# Antibody substitutions against the toxin RelE

The target, addiction module toxin RelE from Bacilli: MYELQFTQYSQEELNKLDGSKMQFVDKAFKRIKDRGMKAGQPLTGKLKHCNKLKNNKLGLRIIFRQVDNKIEVIEIVAIGSRADKEVYKEATKRISEDD

The starting antibody Fv: VH: DVQLQESGPSLVKPSQTLSLTCSVTGDSITSGFWSWIRKFPGNRLEYMGYVLNPDVTYYNPSLKSRISITRDTSKNQYYLDLNSVTTEDTATYYCANLVYGYWGQGTLVTVSA VL: DIVLTQSPATLSVTPGNSVSLSCRASQSIGKNLHWYQQKSHESPRLLIKFATTLESGIPSRFSGSGSGTDFTLSINSVETEDFGMYFCQQGKTNESTFGGGTKLEIK

The predicted pose of the binder on its target:
Amino acid sequence: MYELQFTQYSQEELNKLDGSKMQFVDKAFKRIKDRGMKAGQPLTGKLKHCNKLKNNKLGLRIIFRQVDNKIEVIEIVAIGSRADKEVYKEATKRISEDD
Amino acid sequence: DVQLQESGPSLVKPSQTLSLTCSVTGDSITSGFWSWIRKFPGNRLEYMGYVLNPDVTYYNPSLKSRISITRDTSKNQYYLDLNSVTTEDTATYYCANLVYGYWGQGTLVTVSA
Amino acid sequence: DIVLTQSPATLSVTPGNSVSLSCRASQSIGKNLHWYQQKSHESPRLLIKFATTLESGIPSRFSGSGSGTDFTLSINSVETEDFGMYFCQQGKTNESTFGGGTKLEIK
Repeated sequence: MYELQFTQYSQEELNKLDGSKMQFVDKAFKRIKDRGMKAGQPLTGKLKHCNKLKNNKLGLRIIFRQVDNKIEVIEIVAIGSRADKEVYKEATKRISEDD
Repeated sequence: DVQLQESGPSLVKPSQTLSLTCSVTGDSITSGFWSWIRKFPGNRLEYMGYVLNPDVTYYNPSLKSRISITRDTSKNQYYLDLNSVTTEDTATYYCANLVYGYWGQGTLVTVSA
Repeated sequence: DIVLTQSPATLSVTPGNSVSLSCRASQSIGKNLHWYQQKSHESPRLLIKFATTLESGIPSRFSGSGSGTDFTLSINSVETEDFGMYFCQQGKTNESTFGGGTKLEIK
């Protein structure tokens, strides 16, 4: 099983989720803890070392990557009216801050 | 307004378990990262860990198997258990939610024979 | 482990003068650096998060700068209420490491 790691960015985003979105996130975290980077779908381009898990019904995206033996949760977003491109732009920004 | 309040013993004997309660009012603990932090004599702060939910917790490796952080959502409380204490565990203990910047007033726990 | 080193350990200042407090991280943490004030017998008070963002209700004489490994808290025209301990804290990892603190005291 993998340890999950949260930055203050993703912690703040988790605090904003309602109960139904939080239920999905709890299940997604269990899957990521069990499967690591075998969970979700690989991303490309500037996010080529990241994966996402999504729930289209809830409009949720979880962006994550492996850092050493841990899985860092980069971004958790409800994308209602927001396009996926804006989600990926924000995740890219957060990763580039670490460089 | 959100308030956090620590409660528990102020004196614990070596080798015993230190148990503290954080009571939270004004917000629900069913979401968020609920932490314990301690301040040693000499003003050094140590992050002890958090609970998000029963399956997602974090414990400082320096405390490893001695620490447990749990919650009871029906009481809106979360707890610290620190086993096998020594005099080096003497500190002021805070409950906190760092995302919001909420801190309790702190409770001094002395470990002494 | 990410180590945060604060300097100086103690800073003596006459009210009205300006000061800068340093925090250095042992590896890059991006902008995941937060500043706290703690006065005697009080809980820590969040001043600045993400290196530069002033928290609501904090006087504008406080400011933060830096990114990566080197961070600065500045207090322009120190007031008597500002004396106390100042801690940096990193929010990049679960460990949420704190610096050793800088004591700001009256000269």

Residues are numbered sequentially along each chain, not by an antibody scheme. Antibody residues are marked heavy or light, and all others belong to RelE. Every structure and outcome here was computed, with no experimental measurement behind it.

The site ran from RelE's N-terminal stretch, Glu3 to Thr7, into a helix spanning Gln8 to Asn15. The heavy chain covered a hydrophobic face formed by Phe6, Leu14, Met22 and Phe29. The light chain met Gln8, Tyr9 and Glu12 and reached the acidic C-terminal tail. The starting design served as the initial running best.

## The hydrophobic face and neighboring helix

In the first trial, the predicted effect of heavy F33S + Y100G on binding was negative. Heavy Phe33, in CDR-H1, had rested against Phe6, Gln11 and Leu14. Serine hydrogen-bonded to Gln11 but reached neither hydrophobic residue, while glycine in CDR-H3 gave up heavy Tyr100's contact with Asn15. Lost packing was a plausible cause, though either substitution could have been responsible.

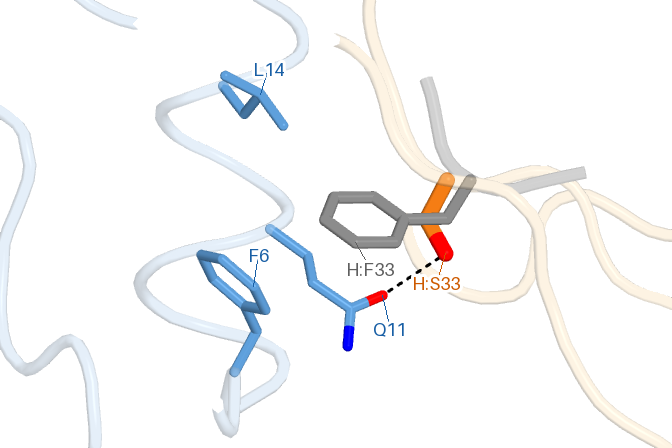
Heavy F33S beside Phe6, Gln11 and Leu14, with the old side chain gray, the new one orange and target residues blue. These views use one predicted model apiece and draw its polar contacts as dashes; a bond that most other predictions lack is treated as absent in the text.

For the heavy L52K + light F50M variant, predicted affinity declined sharply. Heavy Leu52 had touched Met22 and Phe29, and light Phe50 had lain across Gln8, Tyr9 and Glu12. No reliable bound arrangement emerged, so new contacts could not be read. Burying lysine's charge may have been costly, as may replacing a flat ring with flexible methionine.

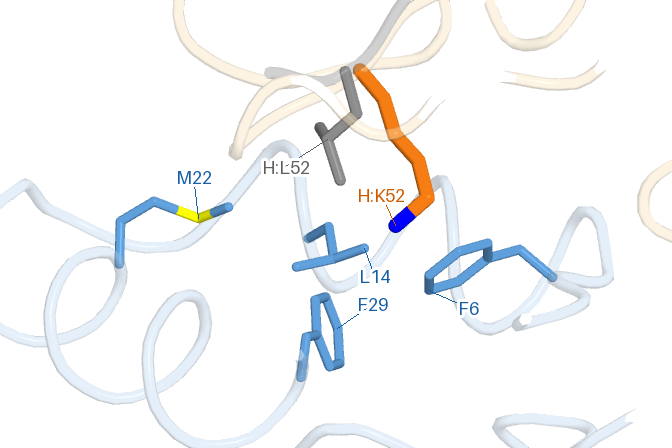
Heavy L52K, laid onto the earlier pose, near Phe6, Leu14, Met22 and Phe29.

After light N32L, the binder showed a predicted gain in affinity over the running best. In CDR-L1, asparagine had only grazed Thr7, Gln8, Tyr9 and Asp98, whereas leucine settled against the first three. A similarly sized nonpolar side chain probably suited this surface because it could pack without needing hydrogen-bond partners. Elsewhere, heavy Tyr100 gained a hydrogen bond to the Asn15 backbone, and light Glu95 a salt bridge with Lys70. This design became the running best.

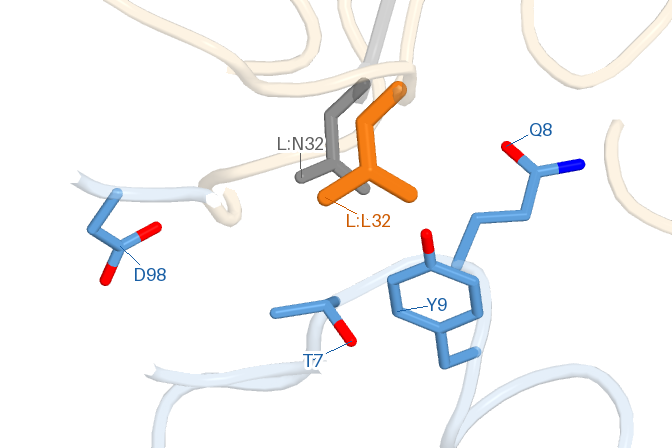
Light N32L with Thr7, Gln8, Tyr9 and Asp98.

When it came to heavy F33Y + light G91D, modelled binding got much worse. The complex was too uncertain to inspect. Tyrosine added a hydroxyl to the ring facing Phe6 and Leu14, while aspartate put a charge where light Gly91, in CDR-L3, had bonded backbone to backbone with Gln8. Either might have been hard to accommodate.

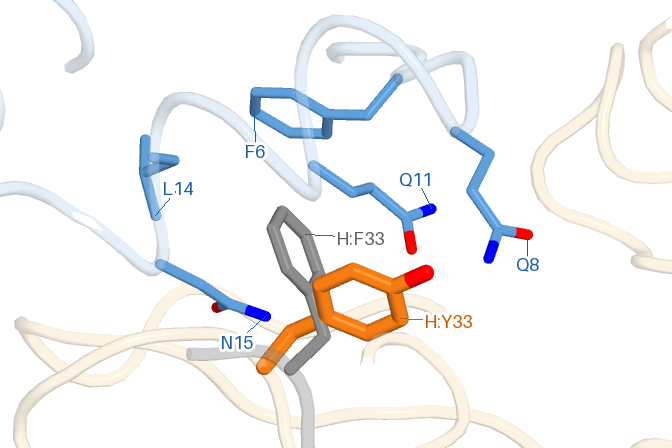
Heavy F33Y, laid onto the earlier pose, among Phe6, Gln8, Gln11, Leu14 and Asn15.

## Glu12, Phe6 and the rim

The computed effect of light K49R was neutral. At this framework position, arginine kept lysine's salt bridge with Glu12, suggesting that either positive side chain would serve. Heavy Tyr100 lost its bond to the Asn15 backbone, and the running best stayed unchanged.

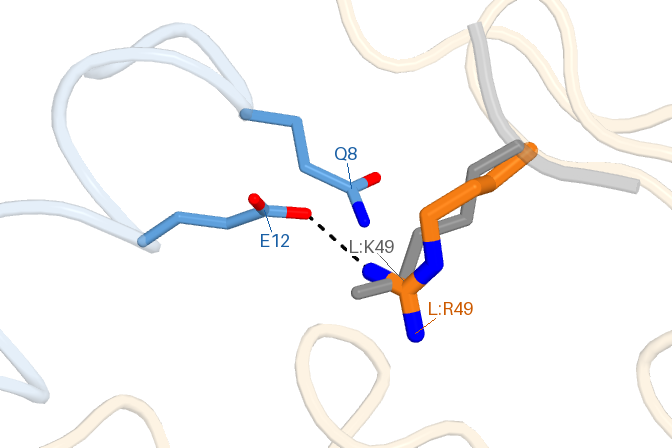
Light K49R near Gln8 and Glu12.

For the heavy F33W + V56T variant, predicted affinity held roughly steady. Tryptophan retained the packing on Phe6, Gln11 and Leu14 and added a hydrogen bond to the Gln11 backbone. In CDR-H2, the more polar threonine kept valine's contact with Phe6 but lost Leu4 and Phe29. Gains and losses may have cancelled, and neither substitution was kept.

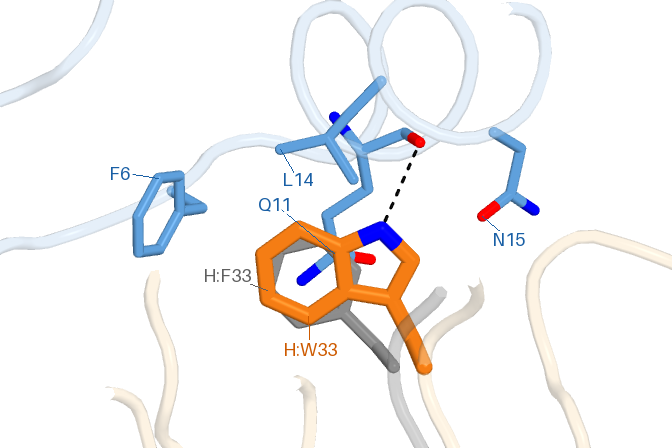
Heavy F33W against Phe6, Gln11, Leu14 and Asn15.

Light G30S left the binder about level with the running best in predicted affinity. Serine rested on Glu97, which glycine had hardly reached, while heavy Tyr100's bond to the Asn15 backbone disappeared. A small added contact with the tail apparently offered little, and glycine stayed.

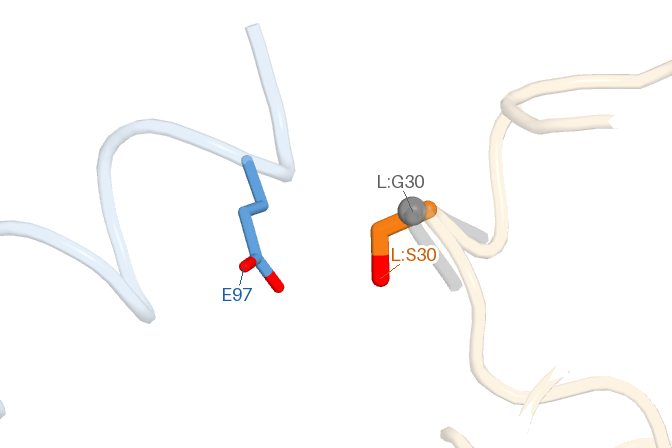
Light G30S beside Glu97.

With heavy S31F, modelled binding stayed about where it was. Phenylalanine touched Met22 just as serine had, so the extra bulk found no new partner. Light Lys92 gained a salt bridge with Glu72, but heavy Val99 and Tyr100 each lost an interaction with Asn15. The substitution was not carried forward.

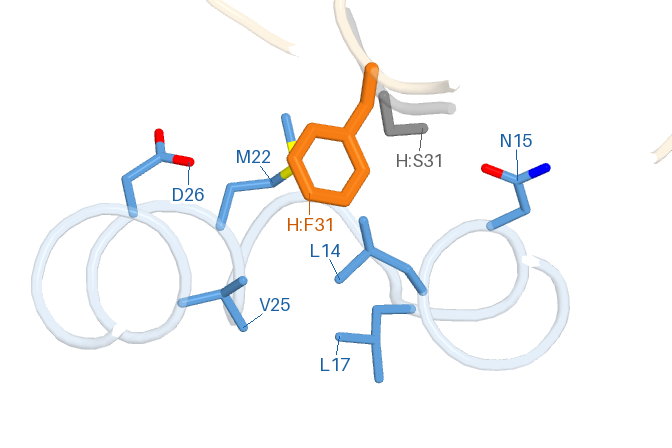
Heavy S31F near Leu14, Asn15, Met22 and Asp26.

## The N-terminal stretch and Gln8

The predicted effect of heavy F33N + light N94Y was strongly negative. Light Asn94 had hydrogen-bonded to the backbone of Leu4 and Phe6, a job suited to a compact amide and difficult for tyrosine. Heavy position 33 also lost its ring. With no dependable model of the complex, both remained possible explanations.

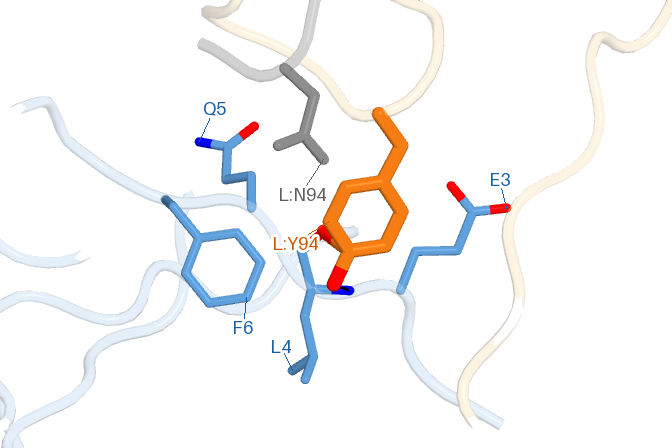
Light N94Y beside Glu3, Leu4, Gln5 and Phe6.

For the heavy Y50I variant, computed affinity declined. This CDR-H2 tyrosine had only brushed Leu4 and Phe6, and isoleucine made no lasting contact, so direct interactions explained little. Although new contacts appeared at the rim, heavy Leu52 left Phe29 and heavy Ser31 left Met22. The ring may have helped position its neighbors.

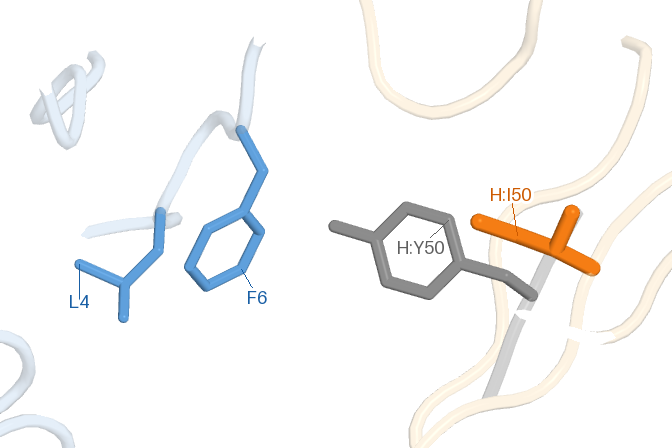
Heavy Y50I near Leu4 and Phe6.

After light G91N, the binder showed a predicted loss in affinity relative to the running best. Asparagine hydrogen-bonded to Gln11, but glycine's backbone bond to Gln8 vanished. Light Leu32 also lost Thr7, light Phe50 lost Tyr9, and the light Lys49 salt bridge with Glu12 broke. Adding a side chain seemed to disturb the light chain's close fit against the helix.

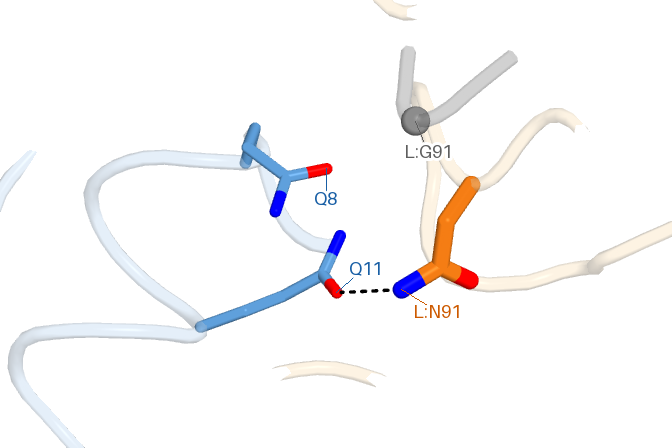
Light G91N with Gln8 and Gln11.

As for light L32F + G91Y, modelled binding got far worse. Phenylalanine kept only Gln8 of leucine's partners, and tyrosine merely skimmed Gln8 and Gln11, without the backbone bond. The Glu12 salt bridge and light Phe50's contact with Tyr9 were lost again. That echo of G91N suggested crowding at light position 91, although L32F may have contributed.

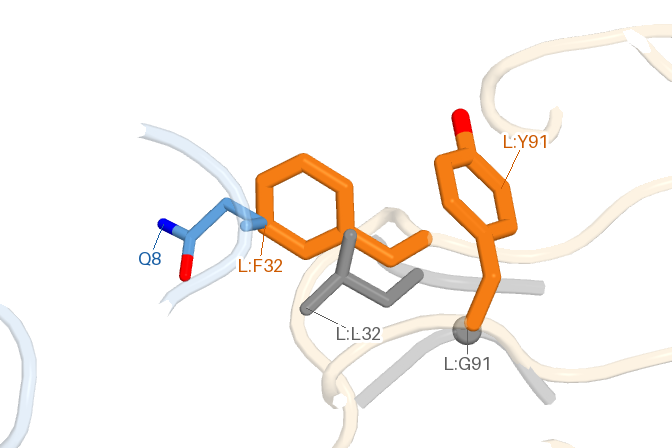
Light L32F + G91Y around Gln8, with the old binder laid onto the new pose.

## Asn15, the hydrophobic face and the acidic tail

The predicted effect of heavy Y100N + G101D was positive. Heavy Tyr100 had leaned on Asn15 and bonded to its backbone, whereas asparagine hydrogen-bonded to its side chain. Heavy position 101 made no stable target contact before or after, and the light Glu95 salt bridge with Lys70 was lost. Amide pairing may have suited Asn15, or aspartate may have shaped CDR-H3, but the contacts did not settle which. Both substitutions entered the running best.

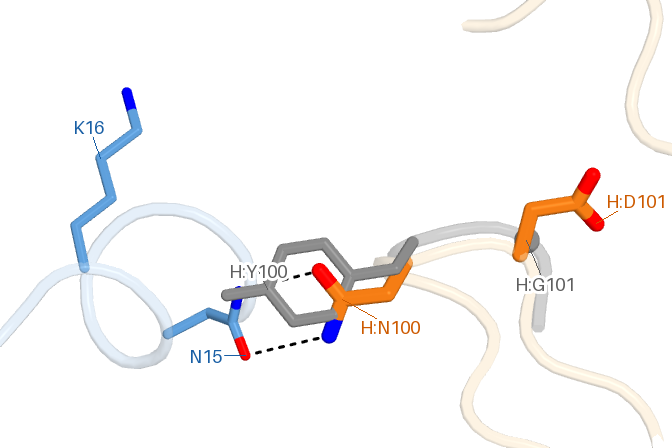
Heavy Y100N + G101D near Asn15 and Lys16.

For the heavy F33T + Y50E variant, predicted affinity fell steeply. No trustworthy bound structure resulted. Threonine removed the ring that had covered Phe6 and Leu14, and glutamate replaced another ring with a charge near Leu4 and Phe6. Both looked ill suited to nonpolar surroundings, but their effects could not be separated.

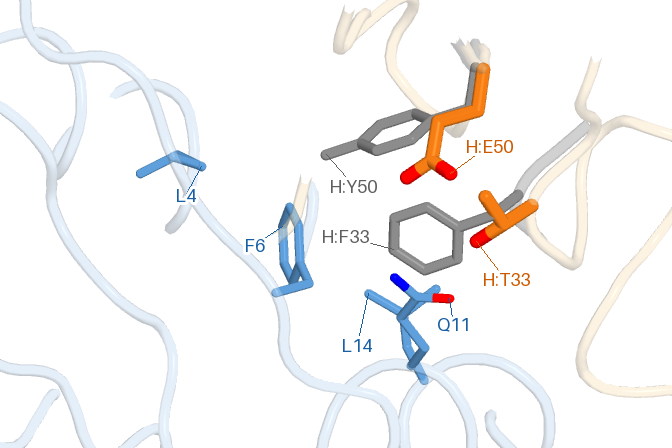
Heavy F33T + Y50E, laid onto the earlier pose, with Leu4, Phe6, Gln11 and Leu14.

Light S28E brought a large predicted loss in affinity relative to the running best. Serine had hydrogen-bonded to the backbone of Glu97 and Asp98, while glutamate made only glancing contact with Asp98. Its side chain could not donate those bonds, and its charge was probably repelled by the acidic tail.

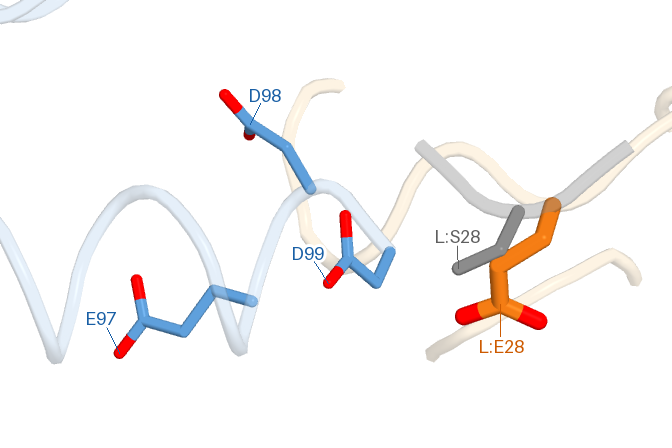
Light S28E beside Glu97, Asp98 and Asp99.

## The assembled interface

The best design overall carried light N32L and heavy Y100N + G101D. Its predicted binding was far better than the starting design's, and its interface was modelled with confidence.

Its sequence: VH: DVQLQESGPSLVKPSQTLSLTCSVTGDSITSGFWSWIRKFPGNRLEYMGYVLNPDVTYYNPSLKSRISITRDTSKNQYYLDLNSVTTEDTATYYCANLVNDYWGQGTLVTVSA VL: DIVLTQSPATLSVTPGNSVSLSCRASQSIGKLLHWYQQKSHESPRLLIKFATTLESGIPSRFSGSGSGTDFTLSINSVETEDFGMYFCQQGKTNESTFGGGTKLEIK

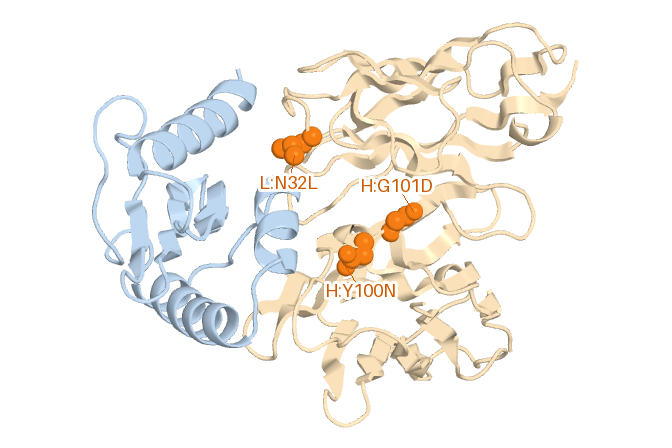
The final complex, with RelE pale blue, the antibody pale orange and side chains that differ from the start as orange spheres.

## What RelE wants from a binder

On the hydrophobic face, the predictions favored nonpolar cover from heavy Phe33, Leu52 and Val56, with tyrosine retained at heavy position 50. Only the tryptophan variant held level among those altering heavy position 33, though each carried a second substitution. At Asn15, the favored combination was heavy Asn100 with Asp101 beside it.

Along the helix, they favored leucine at light position 32, the ring of light Phe50, a positive charge at light position 49 facing Glu12, and glycine at light position 91 against Gln8. The best design also used compact hydrogen-bonding side chains to hold exposed target backbone: light Asn94 near the N-terminus and light Ser28 at the tail, where light Lys92 paired with Asp98.

The predictions argued most directly against adding a side chain at light position 91, replacing the ring at heavy position 50 with isoleucine, or placing an acid at light position 28. Paired substitutions also cautioned against charges or small polar residues on the hydrophobic face.